# Nanobody design against ribosomal protein bS20

The target was small ribosomal subunit protein bS20 from an Omnitrophica bacterium.

Target sequence: MPIKKSALKRMRSDKVRHQSNLSIKNDIKTRVKNLKGLILEKKADQARSALRDVISRLNKAAQKRVMHKNKASRTISRLTKAVSKSGTA

Starting nanobody, numbered sequentially like the target: QVQLVESGGGLVQAGGSLRLSCAASGSISMIIDMGWYRQAPGKQRELVAAINLFGYIDYADSVKGRFTISRDNAKNTVYLQMNSLKPGDTAVYYCNLDDISGVDFEDYWGQGTQVTVSS

The predicted pose of the binder on its target:
């Protein structure tokens, strides 16, 4: 029995959604890695700017349900605390 | 796709020591935070100690000076050295791992290990 066109469309749409979610997660990971590098190099102003960008991306991921709101909020809190403890010098 | 295995709990007299360990395995991408929470009967789960991706450590006020968290990054393992234990430390201790790209959209949790401190 041949596969219905509607089933094929759903299979393609699921793949596109999965790839989009993975892209969002990978983008956040890259930006967190950059933030870590800025902290280790003690570039406080750049680190604070990078942190704001990571927070924005985490909030957007939660809005798109790529990430649970509670996990995004918890990660934001943890990263913010970590940047604050790294000092501003 | 991540499993956390806690060990090292048990029964100990007040003033004694225990060392907990938690080994993470599976598809770990980037650990934001890893550490220990505890829950006593009838109480909410509370933070005990955690290490973030920068190596900074956060302790609950009630355990500062008595507990020491450490991490072996090569083994994705955290340890909790618990000294000068008090009956109020009695709880189930849970390992927690916050991985940035977690598949199920939540942190990973271990099954818990019982710590009982007798007077």
């Amino acid at each position: 029995m041949p596969i219905k066109k509607s089933a094929l469309k759903r299979m393609r749409s699921d793949k596109v959604r999965h790839q989009s979610n993975l892209s969002i997660k990978n983008d956040i990971k890259t930006r967190v890695k950059n933030l870590k590098g800025l902290i280790l190099e003690k570039k406080a102003d750049q680190a604070r700017s990078a942190l704001r960008d990571v927070i924005s991306r985490l909030n957007k991921a939660a809005q798109k349900r790529v990430m649970h709101k509670n996990k995004a909020s918890r990660t934001i809190s943890r990263l913010t605390k970590a940047v604050s403890k790294s000092g501003t010098a | 796709q991540v499993q956390l295995v806690e060990s090292g709990g048990g029964l100990v007299q007040a003033g004694g020591s225990l060392r907990l360990s938690c080994a993470a395995s599976g598809s770990i991408s980037m650990i934001i935070d890893m550490g220990w929470y505890r829950q006593a009967p009838g109480k909410q789960r509370e933070l005990v100690a955690a290490i973030n991706l920068f190596g900074y450590i956060d302790y609950a006020d009630s355990v500062k000076g008595r507990f020491t968290i450490s991490r072996d990054n090569a083994k994705n393992t955290v340890y909790l050295q618990m000294n000068s234990l008090k009956p109020g430390d009695t709880a189930v201790y849970y390992c927690n791992l916050d991985d940035i790209s977690g598949v199920d959209f939540e942190d990973y949790w271990g099954q818990g290990t019982q710590v009982t401190v007798s007077s």

All structures and binding effects described here, however plausible, were computed and not measured.

## 1. Binder positions 98 and 102

With Asp98→Gln and Gly102→Val in CDR3, predicted binding was reduced relative to the starting design, which remained the baseline. Asp98 had formed salt bridges with target Lys71 and Arg78 and a hydrogen bond to Thr75, while Gly102 only grazed the target. The mutant could not be placed reliably. Neutral glutamine cannot form salt bridges, a plausible cost, though valine may also have contributed.

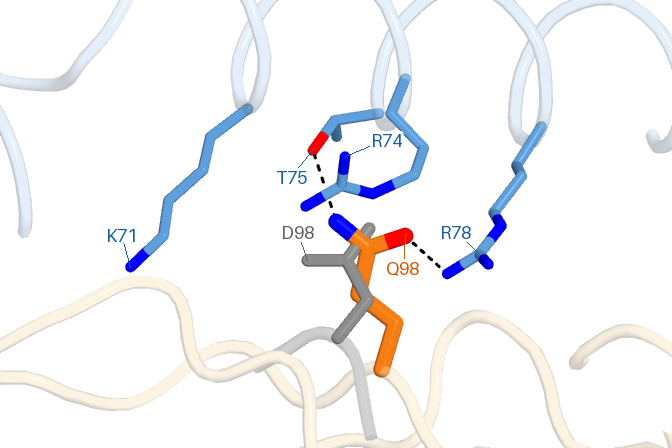
Asp98→Gln beside target Lys71, Arg74, Thr75 and Arg78, with the old side chain gray, the new one orange and target residues blue. In every panel, a dashed line is a polar contact in that particular model; a bond that most other predictions lack is treated as absent in the text.

## 2. Binder positions 99 and 102

The CDR3 mutant Asp99→Gln, Gly102→Asn was expected to be a weaker binder and was dropped. Asp99 had bonded to target Lys71 through its backbone, which glutamine could in principle also do, and Gly102 had hardly touched Lys25 and Lys71. No dependable pose emerged, and the old contacts did not explain the loss.

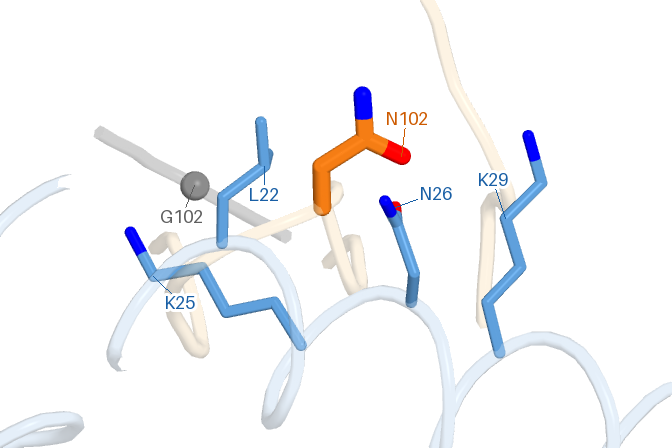
Gly102→Asn, overlaid on the baseline pose, near target Leu22, Lys25, Asn26 and Lys29.

## 3. Binder positions 33, 99 and 105

Asp33→Trp in CDR1, with Asp99→Tyr and Phe105→Thr in CDR3, came out far behind in the prediction. Asp33 had paired with target Arg78, Asp99 had made its backbone bond, and Phe105 had rested against Val66 and His68. The binding mode became uncertain, perhaps because a charge pair and a large nonpolar surface were removed together.

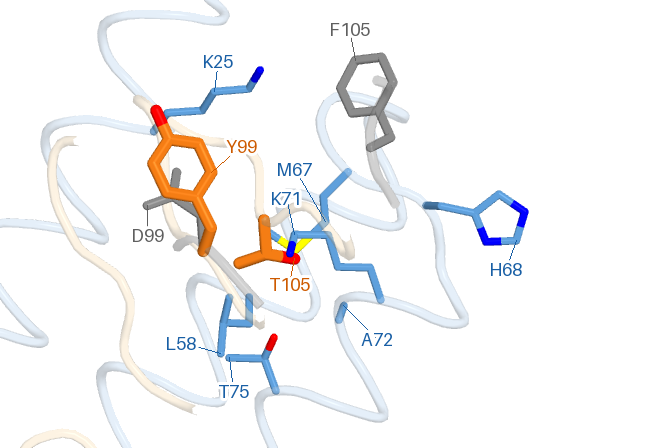
Phe105→Thr and Asp99→Tyr, overlaid on the baseline pose, with target residues including Met67, His68 and Lys71.

## 4. Binder positions 32, 53, 57 and 101

Ile32→Leu in CDR1, Leu53→Val and Ile57→Arg in CDR2, and Ser101→Gly in CDR3 were together expected to reduce affinity. Ile32 had lain against target Thr75 and Leu79, Leu53 against Lys36, and Ser101 loosely against Lys25. The Ile57 backbone had bonded to Lys85. The model found no convincing arrangement. An arginine near that lysine might have been repelled, but its effect was not isolated.

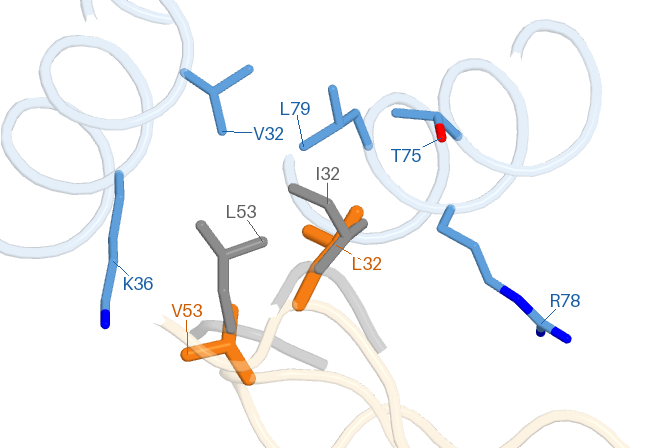
Ile32→Leu and Leu53→Val with target Val32, Lys36, Thr75, Arg78 and Leu79.

## 5. Binder positions 33, 52, 100 and 107

This mutant combined Asp33→His (CDR1), Asn52→Trp (CDR2), and Ile100→Phe and Asp107→Glu (CDR3), and was less likely to bind, by the model. In the baseline, Asn52 touched target Ala82, Ile100 touched Ile28 and Lys29, and both aspartates paired with Arg78, with Asp107 also reaching Lys71 and Arg74. Losing the acid at 33 or crowding the interface with rings could explain why no pose was trustworthy.

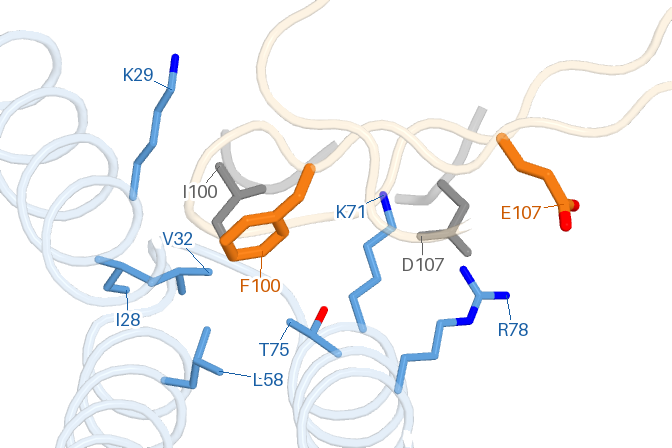
Ile100→Phe and Asp107→Glu with target residues including Ile28, Lys29, Lys71 and Arg78.

## 6. Binder positions 29, 56 and 102

Predicted binding was sharply reduced by Ser29→Arg, Tyr56→Val and Gly102→Arg, one replacement in each CDR. Ser29 had hydrogen-bonded to target Lys29, Tyr56 had covered Lys85 and Ser86, and Gly102 had been peripheral. The complex was left unresolved. Arginine at 29 probably faced a like charge, and valine offered much less surface than tyrosine.

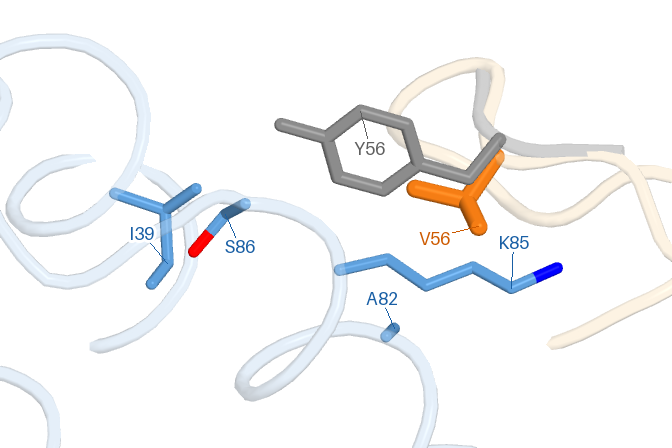
Tyr56→Val, overlaid on the baseline pose, near target Ile39, Ala82, Lys85 and Ser86.

## 7. Binder positions 30, 53 and 56

Met30→Phe in CDR1, plus Leu53→Phe and Tyr56→Pro in CDR2, gave a mutant expected to bind more weakly. Flexible Met30 had fitted against target Lys29, Val32 and Lys33, with Leu53 on Lys36 and Tyr56 on Lys85 and Ser86. Its placement was doubtful. Rigid rings may have suited the helix surface poorly, and proline may have distorted CDR2.

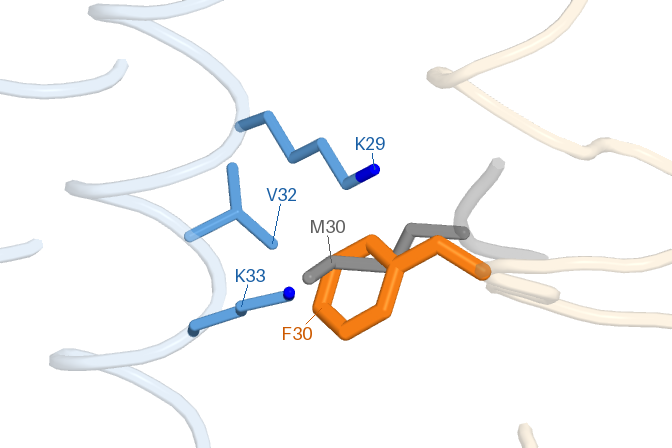
Met30→Phe beside target Lys29, Val32 and Lys33.

## 8. Binder positions 30, 32 and 102

The prediction put Met30→Gln and Ile32→Tyr in CDR1, with Gly102→Asp in CDR3, behind the baseline. Met30 and Ile32 had supplied nonpolar contacts around target Val32 and Leu79, respectively. Making both more polar may have weakened that packing, and an added acid near target lysines did not secure a credible pose.

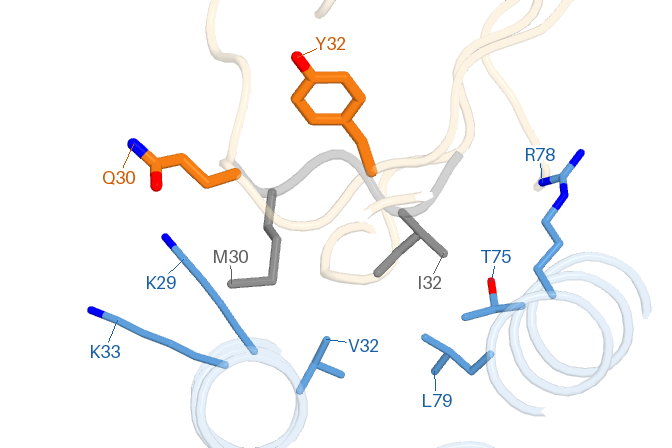
Met30→Gln and Ile32→Tyr, overlaid on the baseline pose, with target residues including Lys29, Val32, Thr75 and Leu79.

## 9. Binder positions 54, 58 and 107

Phe54→Tyr and Asp58→Ile in CDR2, with Asp107→Tyr in CDR3, were expected to reduce affinity greatly, so the starting design still stood. Phe54 had occupied a largely nonpolar patch formed by target Leu35, Lys36, Ile39 and Ala82. Asp58 had paired with Lys81, and Asp107 with Lys71, Arg74 and Arg78. The mutant lacked a well-defined pose, plausibly because it lost two acids and brought a hydroxyl to that patch.

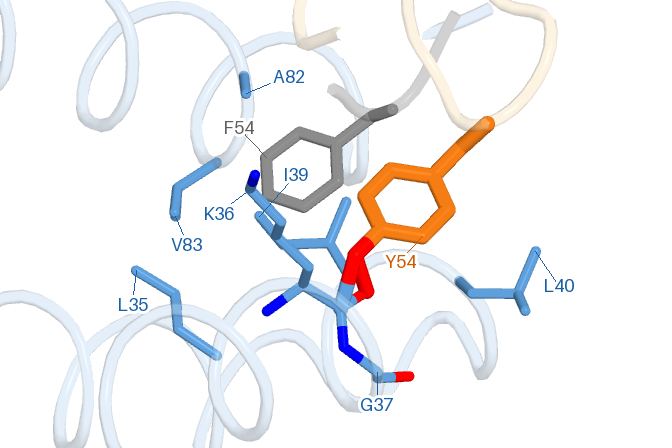
Phe54→Tyr among target residues including Leu35, Lys36, Ile39 and Ala82.

## 10. Binder positions 29, 53, 56 and 98

Carrying Ser29→Asn (CDR1), Leu53→Trp and Tyr56→Trp (CDR2), and Asp98→Lys (CDR3), the next mutant was expected to be a much weaker binder. It could not be docked with confidence. Lysine reversed the charge that had engaged target Lys71 and Arg78, making repulsion a likely factor. The tryptophans also added bulk where the baseline met Lys36 and Lys85.

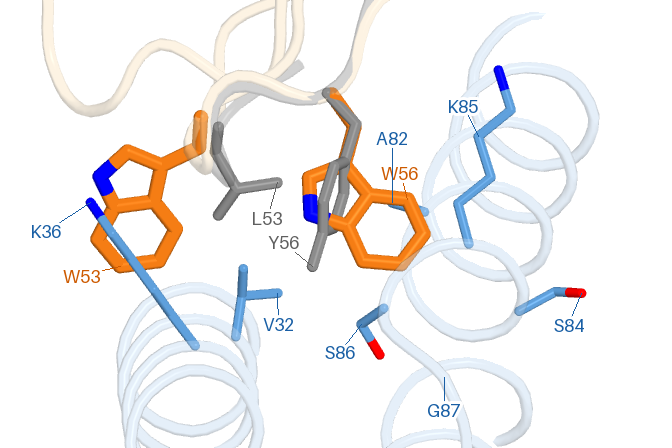
Leu53→Trp and Tyr56→Trp, overlaid on the baseline pose, with target residues including Val32, Lys36, Ala82 and Lys85.

## 11. Binder positions 33, 53, 54 and 107

Asp33→Glu (CDR1), Leu53→Val and Phe54→Leu (CDR2), and Asp107→Glu (CDR3) were expected to enhance affinity, and this mutant became the baseline. Glu33 kept the salt bridge to target Arg78. Val53 packed against Val32 instead of Lys36, and Leu54 retained all the phenylalanine's partners while adding Leu79. Binder Asn52 gained a hydrogen bond to the target Arg78 backbone, and Tyr56 reached Lys81.

There were losses too. Glu107 merely brushed target Arg74, giving up the aspartate's salt bridges, and the binder-to-target contacts Ile32–Leu79, Tyr37–Arg78 and Asp58–Lys81 disappeared. A better fit of the smaller CDR2 side chains may have outweighed these, although no replacement was tested alone.

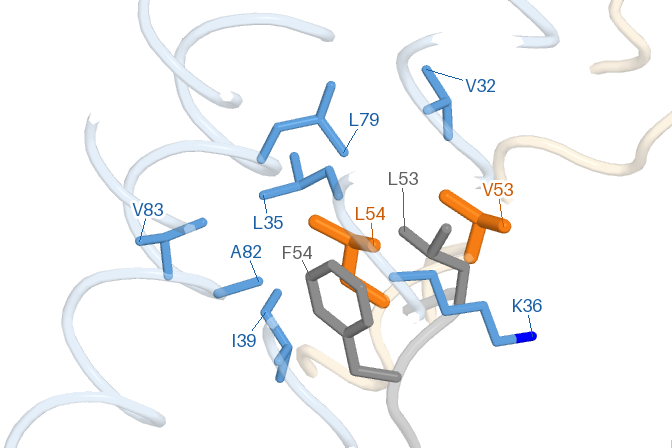
Phe54→Leu and Leu53→Val with target residues including Val32, Leu35, Ile39, Leu79 and Ala82.

## 12. Binder positions 55, 102 and 104

Predicted binding was improved by Gly55→Asp in CDR2 with Gly102→Arg and Asp104→Gly in CDR3, and all three were kept. Position 55 made no stable contact before or after. Arg102 gave up the glycine's backbone bond to target Lys25 and only skimmed Leu22 and Lys25, while position 104 stayed marginal. Binder Phe105 gained packing against target Val66 as Ile100 lost it against Ile28.

These contacts did not clearly explain the gain. They came with an arginine also present in mutant 6, so that residue was tolerable in at least one setting.

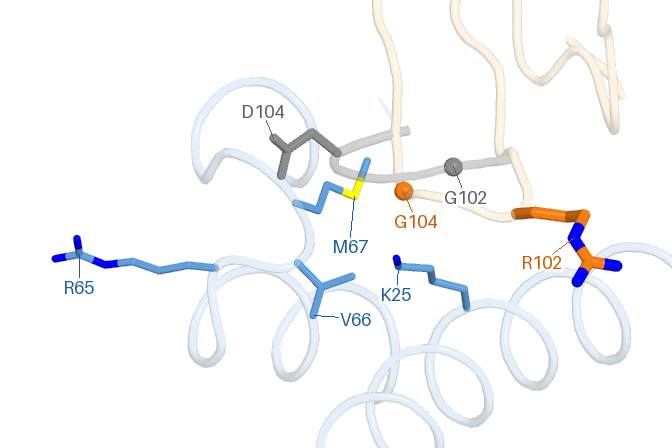
Gly102→Arg and Asp104→Gly near target Lys25, Arg65, Val66 and Met67.

## 13. Binder positions 29, 56 and 100

Ser29→Asp, Tyr56→Asp and Ile100→Glu, one in each CDR, made the mutant far less likely to bind, by the model, and were discarded. Ser29 had bonded to target Lys29, Tyr56 had spread across Arg78, Lys81, Ala82 and Lys85, and Ile100 had lightly touched Lys25, Ile28 and Lys29. No reliable pose remained. Even on this basic surface, extra negative charge apparently could not make up for lost aromatic and aliphatic surface.

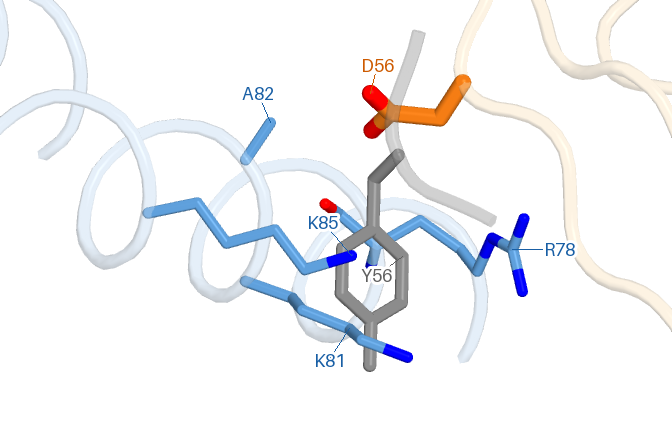
Tyr56→Asp beside target Arg78, Lys81, Ala82 and Lys85.

## 14. Binder positions 32, 52 and 103

The combination of Ile32→Leu (CDR1), Asn52→Asp (CDR2) and Val103→Tyr (CDR3) fell well behind in the prediction, by a large margin, and was not kept. Ile32 had scarcely touched target Thr75, Val103 had made a backbone bond to Lys25, and Asn52 had bonded to the Arg78 backbone. The mutant's position was indeterminate. Aspartate lacks asparagine's amide donor, so it may have been unable to keep that last bond.

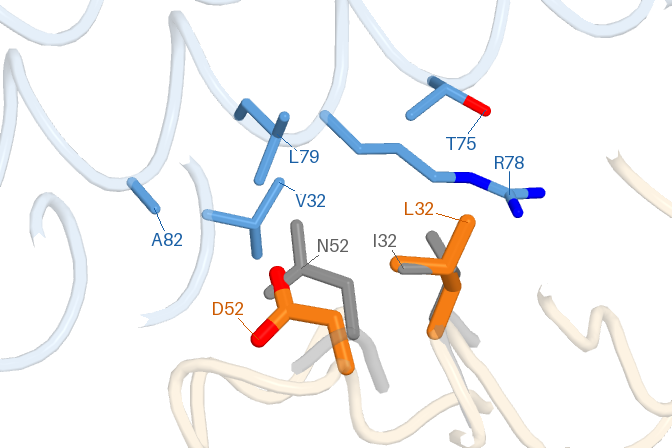
Asn52→Asp and Ile32→Leu with target Val32, Thr75, Arg78, Leu79 and Ala82.

## 15. Binder positions 32, 101 and 103

With Ile32→Leu in CDR1 and Ser101→Gly and Val103→Tyr in CDR3, the mutant was expected to be a stronger binder and took over as the baseline. Leu32 stayed at the edge of target Thr75. Tyr103 lost the valine's backbone bond to Lys25, but the Gly101 and Arg102 backbones now bonded to that lysine, and Ile100 packed against it. Glycine may have let the loop settle around it.

Mutant 14 shared two of these replacements, so the difference lay in keeping Asn52, introducing Gly101, or both.

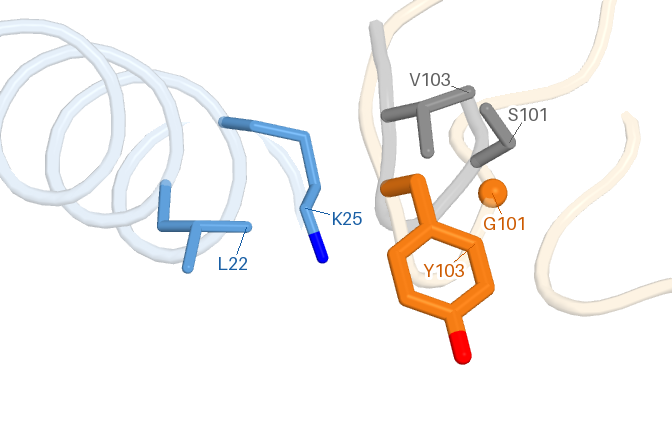
Val103→Tyr and Ser101→Gly near target Leu22 and Lys25.

## 16. Binder positions 29 and 99

Ser29→Glu in CDR1 and Asp99→Ile in CDR3 came out ahead in the prediction and were carried forward. Where serine had made a hydrogen bond to target Lys29, glutamate formed salt bridges with both Lys25 and Lys29. Neither residue at 99 held a lasting contact, which made Glu29 the likelier, though unproven, source of the gain. Binder framework Arg71 also came close to target Lys36, a potentially repulsive pairing.

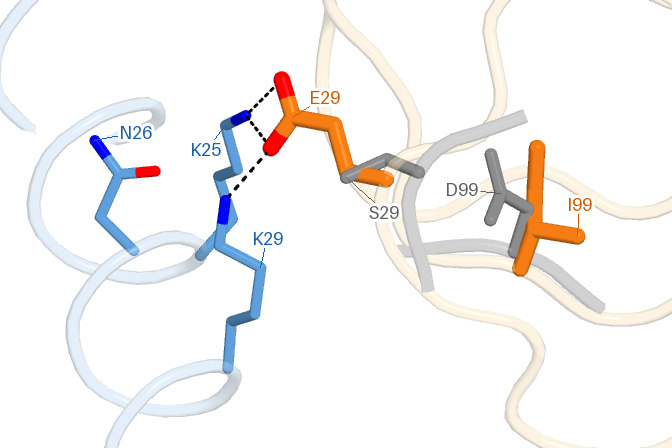
Ser29→Glu and Asp99→Ile with target Lys25, Asn26 and Lys29.

## 17. Binder positions 29, 30 and 56

Glu29→Asp and Met30→Val in CDR1, with Tyr56→Asp in CDR2, were expected to reduce affinity, and the baseline was retained. Asp29 preserved both salt bridges, but Val30 touched only target Lys29, losing Val32 and Lys33. Asp56 kept Ala82 and gained a salt bridge to Lys85 while giving up the tyrosine's packing on Arg78 and Lys81. The lost packing probably cost more than the new charge pair returned.

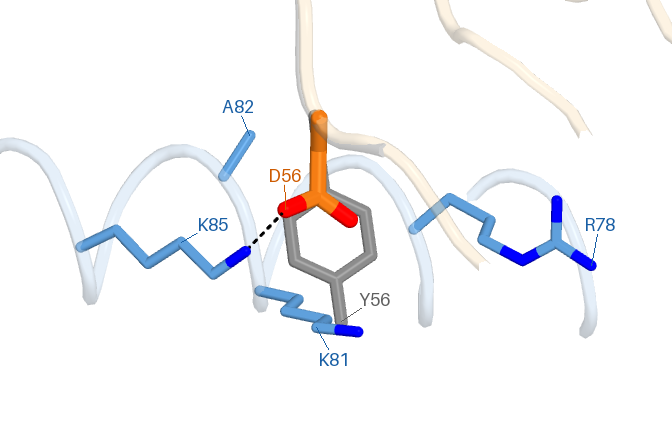
Tyr56→Asp with target Arg78, Lys81, Ala82 and Lys85.

## What the predictions favored on bS20

Mutant 16 was the best design overall, combining the replacements of mutants 11, 12, 15 and 16. It had a confidently modelled interface and was expected to be a far stronger binder than the starting nanobody.

Final sequence: QVQLVESGGGLVQAGGSLRLSCAASGSIEMILEMGWYRQAPGKQRELVAAINVLDYIDYADSVKGRFTISRDNAKNTVYLQMNSLKPGDTAVYYCNLDIIGRYGFEEYWGQGTQVTVSS

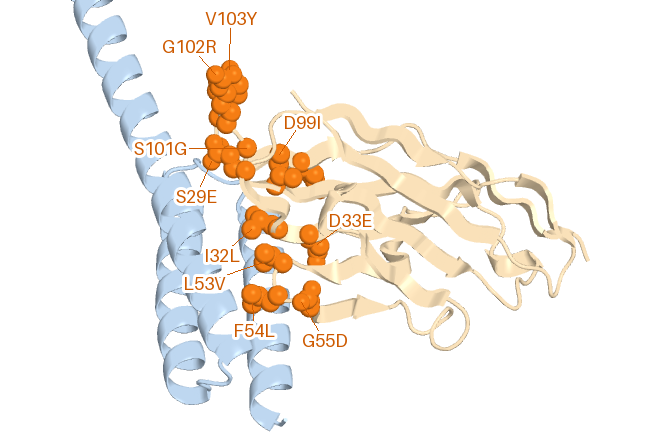
The whole final complex, with the target pale blue, the binder pale orange and side chains that differ from the start as orange spheres.

The predictions favored acids placed directly opposite the target's basic residues. Binder Glu29 met Lys25 and Lys29, Glu33 and Asp58 met Arg78, and Asp98 and Glu107 met Lys71 in the final model.

They also favored well-fitted nonpolar side chains. Leu54 covered target Leu35, Ile39, Leu79 and Ala82, while Val53 and Met30 met Val32. Tyr56 lay across Arg78, Lys81 and Ala82, Ile100 along Lys25 and Lys29, and Phe105 against Ile28, Val66 and Met67. Hydrogen bonds from Asn52 to the target Arg78 backbone and from the Gly101 backbone to Lys25 completed the fit.

The modelled results argued against removing the acids at binder positions 33 and 98, placing a positive charge at 29, introducing large rings at 30, 52 or 53, or trading the packing at 56 and 100 for charge. Because every mutant carried several replacements, these preferences remained inferences from combinations.